Mutating a nanobody against a Bacillus DUF3846 protein

The target is a DUF3846 domain-containing protein from Bacillus: MSETIRLIQIDGKTAYIKEVPNTLESLKDLIGGGYLESFPFGFGFIGLCDEDGLMKELPKNPLGIAGLMIVSKYDSTRHGELGSLTDEDIEQIQSLIVQKGIHFLK

The starting nanobody, numbered sequentially along its chain, is: DVQLQASGGGSVQAGGSLRLSCVASQNVSDFKSGGWYRQVPGSQRERVALIVGFLRLRAGSVEGRFTISRDNAKNSIYLQMNNLKPEDSAVYYCRARSGSSYWGQGTQVTVSS

Computed backbone of the complex, before any changes:
């Protein structure tokens, strides 16, 4: 049974907190159905996005990422696995993305 | 031109294990992602595991049982398959991507009850 993880989805200038199964299917859906690409988000966080977003000419968000993206982190106890964002992580990410004009949906 | 060679398929009893290997003709560290797919005749090919950077992902149907890994020194991508079920029987394909997508030939996995 797939565990759920808490992560952030960014769509343009809006951020959403999501809890989803930690599976290929759920992550693919959150980026709009394309193939996943990873990049360092900073401060130990991981970004995920559509690897073909630029080629598809998807709209860029204020961070310069084409299309939908995910912010998450590695699980500290399982190498190569995603972990859930804590409330503290979400506060840190909020402070980083607000500077770029991205806000959580209220 | 990149060539991928998949191996490690075979017949196994339910509950058994197999390890699939995918050897690339070029440096595997140059790929953005690697993956394993499977196909049963009459169905669409499905992605069962993905490695992107250091991140390892898997389909929900194989959670806790399959693990993808990459060994840059051996130029290889692996799929460790544990606790195999008859439903896992399929032809398995490896894929690597760096701009272009490259596919290995299939390797048959057959799991009998």

Every structure and mutational effect here is inferred from computer predictions rather than measured.

The first trial, L55->I in CDR2, is predicted to boost binding greatly. Both side chains rest against the target's L48, Y74 and L82, and the binder's L50 loses touch with target L36. Isoleucine branches closer to the backbone and may fit this hydrophobic patch better, though the contacts alone don't explain so large a gain. The I55 design becomes the parent.

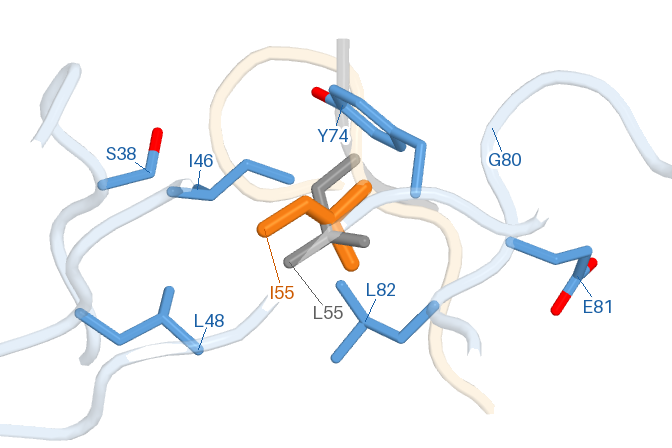
L55->I near target L48, Y74 and L82, with the old side chain in gray, the new one in orange and target residues in blue. Dashes in these pictures mark polar contacts in a single prediction; the text goes by what most predictions agree on, which may be fewer bonds.

Next door, R56->I brings a large predicted loss. Isoleucine keeps arginine's backbone hydrogen bond and packing with target G80, but the binder's K32 and G99 let go of target E51. A long polar side chain may be more at home beside the target's acidic E81.

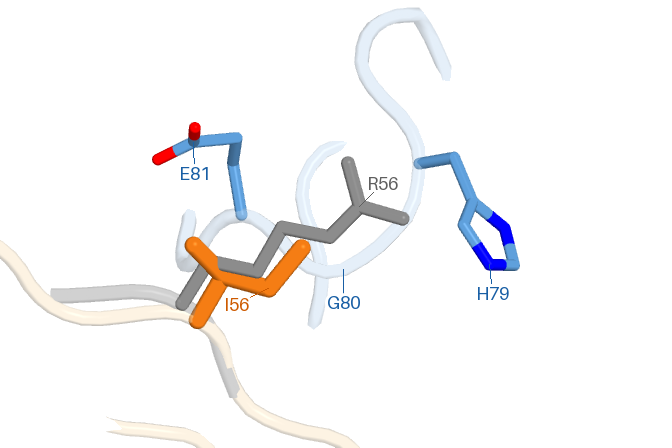
R56->I beside target H79, G80 and E81.

Pairing I55->P with G99->W in CDR3 has a strongly negative predicted effect. In the parent, I55 sits in the hydrophobic patch and G99's backbone hydrogen-bonds to target E51. The variant cannot be placed reliably on the target. Proline's rigidity or tryptophan's bulk could be responsible.

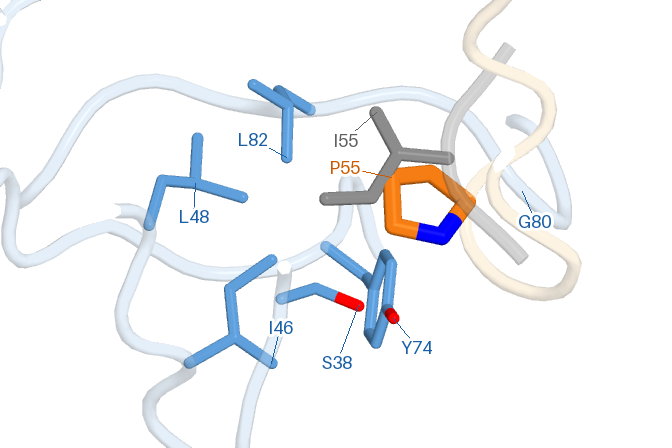
I55->P among target I46, L48, Y74 and L82.

S98->I, in CDR3, is predicted to diminish binding sharply. Serine only grazes target E51, and isoleucine finds no lasting partner. The binder's K32 also loses its salt bridge to target E37, so the bulkier residue may disturb the neighboring loop.

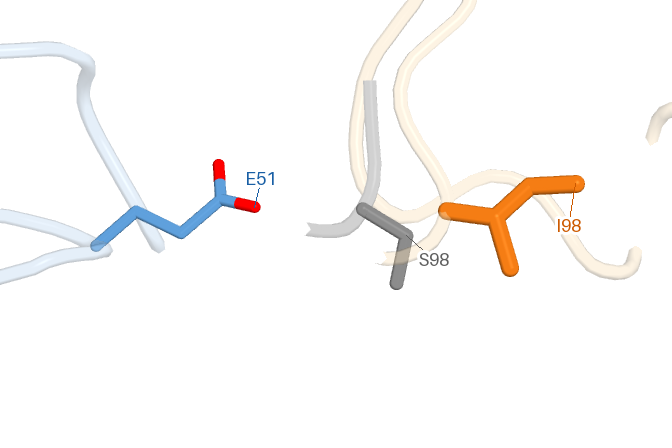
S98->I near target E51.

For G53->M in CDR2, the predicted loss is large. Glycine just brushes target S38, and with methionine no dependable binding pose emerges. The loop may need glycine's flexibility, or simply lack room for a side chain.

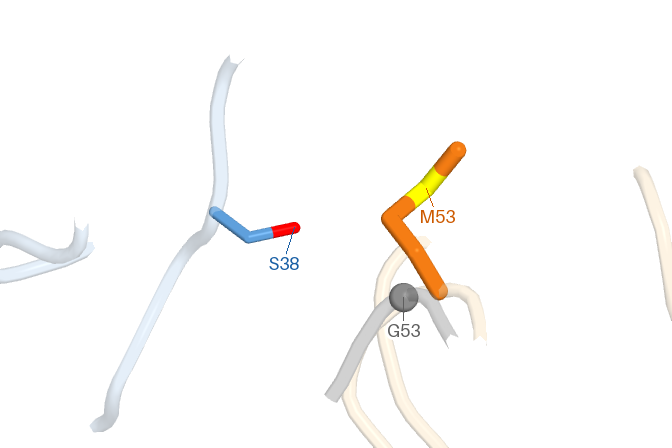
G53->M next to target S38.

The next trial combines K32->R in CDR1 with F54->G in CDR2, and the predicted effect is strongly negative. Arginine keeps lysine's salt bridge to target E37 and adds one to E51. Glycine gives up phenylalanine's packing on target Y74, and the binder's V52 comes away from target S38. The extra salt bridge is not enough, but neither mutation can be singled out.

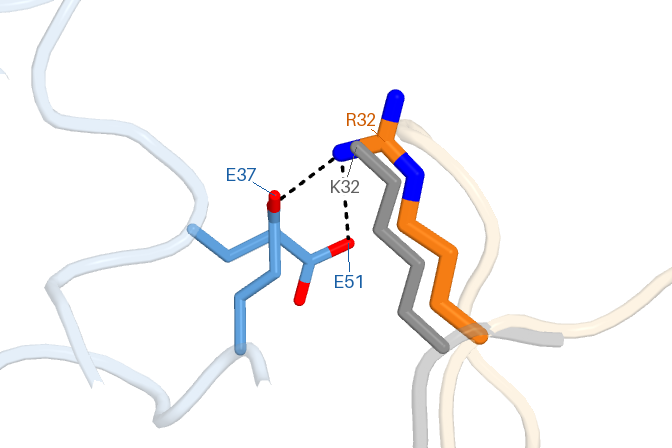
K32->R with target E37 and E51.

Together, L57->W in CDR2 and R97->E in CDR3 are predicted to diminish binding greatly. The parent's L57 nestles against target L24 and L27, while R97 forms salt bridges with target E51 and D52. The variant has no trustworthy pose. Tryptophan may be too large, and glutamate would face two like charges, so either could be the cause.

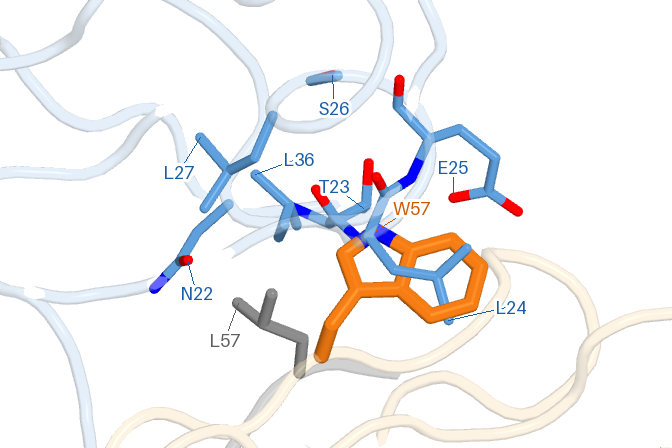
L57->W, laid onto the parent's pose, near target T23, L24, L27 and L36.

In CDR1, S33->K gives a large predicted loss. Serine lies at the edge of target L36, whereas lysine reaches E37 and forms a salt bridge. Meanwhile the binder's K32 loses both E37 and E51, suggesting that the new lysine displaces its neighbor.

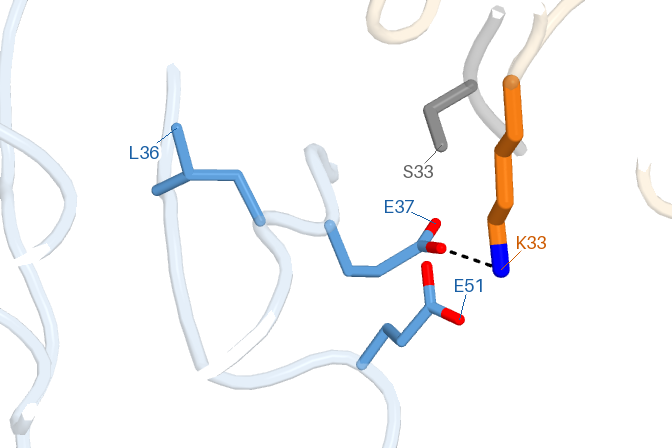
S33->K near target L36, E37 and E51.

With R58->F in CDR2 and R97->K in CDR3, the predicted effect is strongly negative. Phenylalanine keeps the backbone hydrogen bond to target L24 but cannot replace arginine's salt bridge to E81. Lysine pairs with target D52 but no longer with E51, and the binder's K32 loses E37 as well. The missing charge pairs plausibly add up, though their shares are unknown.

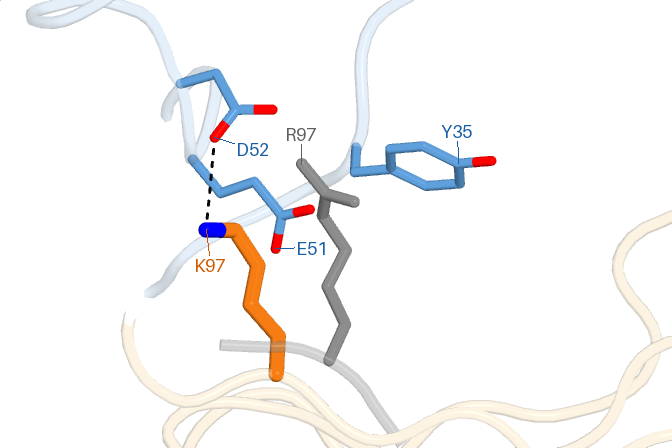
R97->K beside target Y35, E51 and D52.

On its own, R58->E is predicted to diminish binding severely. It puts a negative charge where arginine paired with target E81, and the complex can no longer be modelled with confidence. Repulsion is a likely reason, consistent with this position preferring a positive charge.

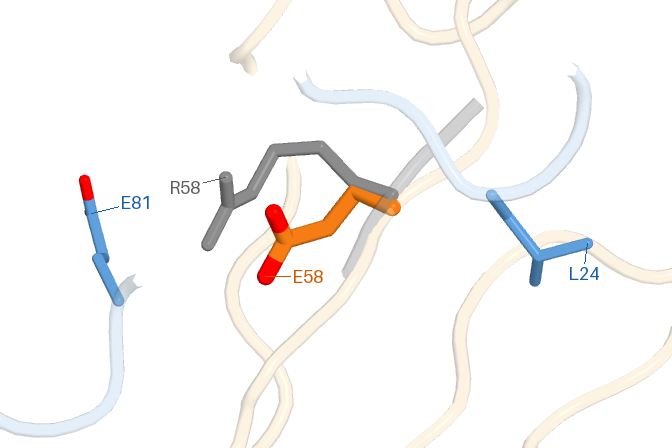
R58->E with target L24 and E81.

S33->G also carries a large predicted loss. Serine's faint contact with target L36 disappears, and the binder's K32 again loses E37 and E51. Since both a longer and a shorter residue have this effect, serine may help hold CDR1 in shape.

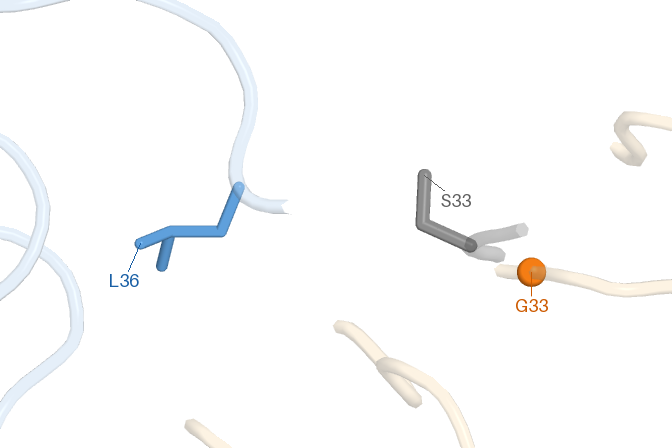
S33->G near target L36.

Combining K32->R with L57->F has a strongly negative predicted effect. Arginine reproduces lysine's contacts with target E37 and E51. Phenylalanine keeps target L24 and L27 and adds T23 and L36, but the binder's I55 slips off target L48. The ring may shift CDR2, although K32->R has now appeared in two losing pairs and could be responsible.

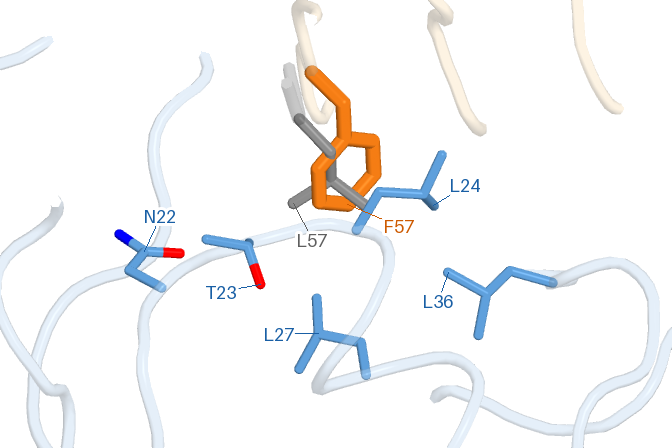
L57->F among target T23, L24, L27 and L36.

K32->H is predicted to diminish binding greatly. Histidine, shorter and mostly uncharged, hardly reaches target E37, so lysine's salt bridge and its packing on E51 are gone. The binder's G99 also loses its hydrogen bond to E51. Lysine's reach and charge both seem to matter.

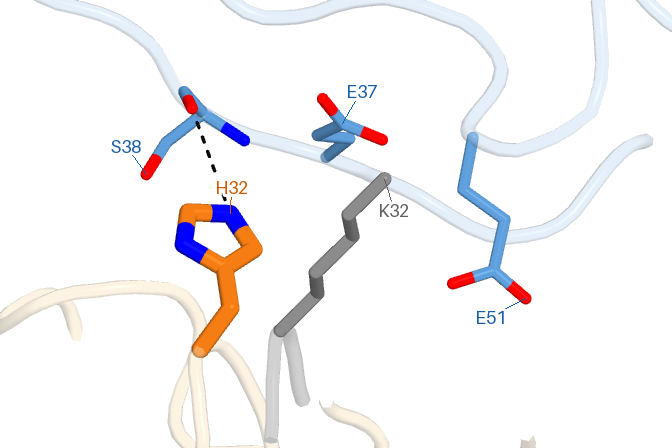
K32->H near target E37, S38 and E51.

For R56->Q the predicted effect is negative, though milder than with isoleucine. Glutamine keeps the contacts with target G80 and adds a hydrogen bond to the backbone of H79, while the binder's F54 leaves target Y74. Polarity may recover part of arginine's role, but both replacements lack its charge near target E81.

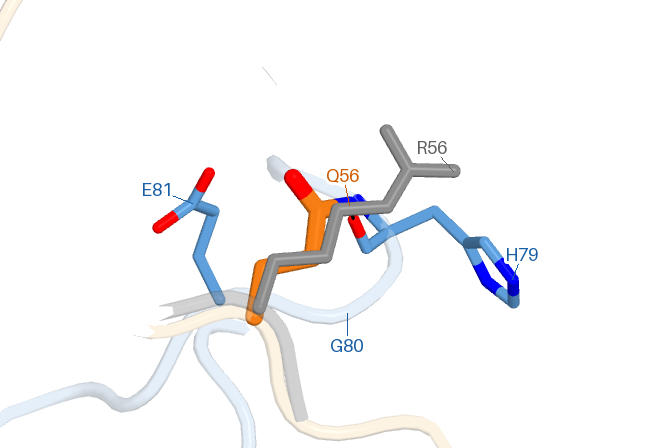
R56->Q beside target H79, G80 and E81.

Two CDR2 mutations, V52->T and F54->G, together give a predicted gain. Valine packed against the target strand at L36, E37 and S38. Threonine, similar in shape but with a hydroxyl, stays on S38 and hydrogen-bonds to it. Glycine gives up the ring's packing on target Y74, yet the backbone of the binder's G53 gains a hydrogen bond to S38, and framework residues Y37 and R47 settle on target Y35. A more flexible loop may sit closer to the strand, but the credit belongs to the pair. Both mutations pass into the new parent.

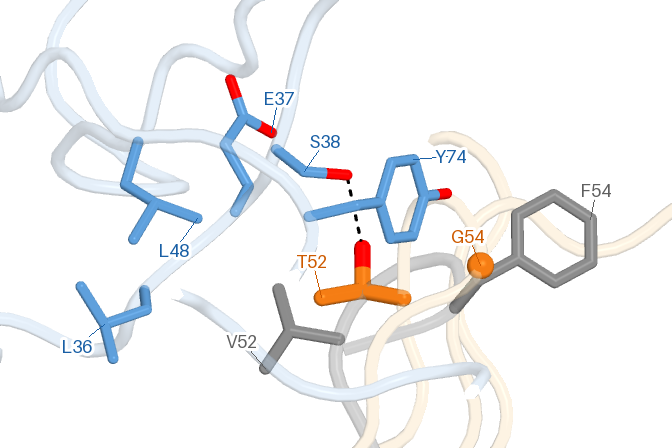
V52->T and F54->G near target L36, E37, S38 and Y74.

Reverting with G54->F and I55->L, while keeping T52, is predicted to diminish binding. Phenylalanine packs on target Y74 again. Leucine keeps target Y74 and L82 and gains a backbone hydrogen bond to Y74, but trades I46 and G80 for L48. The binder's G53 loses its backbone hydrogen bonds to target S38 and Y74, although T52 gains bonds to S38. The result agrees with the earlier preference for I55, so it does not establish glycine's own contribution.

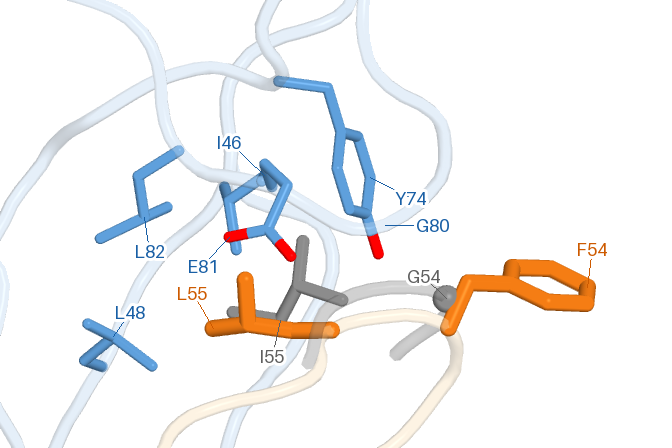
G54->F and I55->L near target I46, L48, Y74 and L82.

The best design overall carries V52->T, F54->G and L55->I, with a confidently modelled interface and a large predicted gain over the start: DVQLQASGGGSVQAGGSLRLSCVASQNVSDFKSGGWYRQVPGSQRERVALITGGIRLRAGSVEGRFTISRDNAKNSIYLQMNNLKPEDSAVYYCRARSGSSYWGQGTQVTVSS

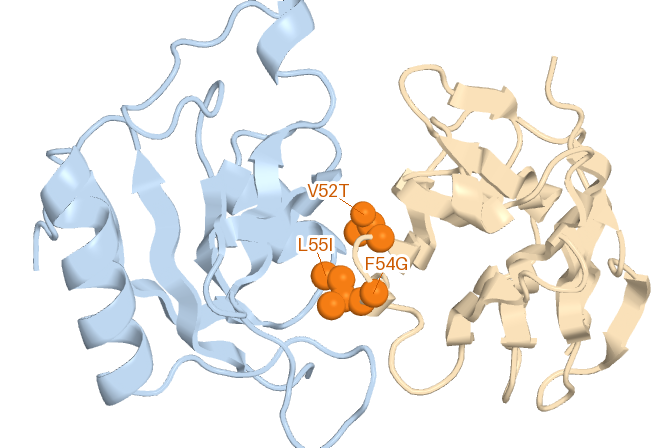
The whole final complex, with the target in pale blue, the binder in pale orange and the side chains that differ from the start as orange spheres.

Against this target, the predictions favor an interface built around CDR2, with medium-sized aliphatic side chains on the hydrophobic patches. Isoleucine at binder position 55, against target I46, Y74 and L82, is the best-supported improvement. Leucine at 57 covers target L24, L27 and L82, and both designs with an aromatic there fare worse, though each carries a second mutation. Beside target S38 and Y74, the favored arrangement is small and hydrogen-bonding: G53, flanked by T52 and G54 as a pair.

Around this core, the predictions favor positive charges facing the target's acids: binder K32 at E37, R56 and R58 at E81, R95 at E51, and R97 at E51 and D52. They disfavor removing or reversing those charges where that was tried, adding bulk at 53 or 98, and replacing S33, which appears to support K32. An added contact is no guarantee of a predicted gain, particularly when a neighbor loses its own.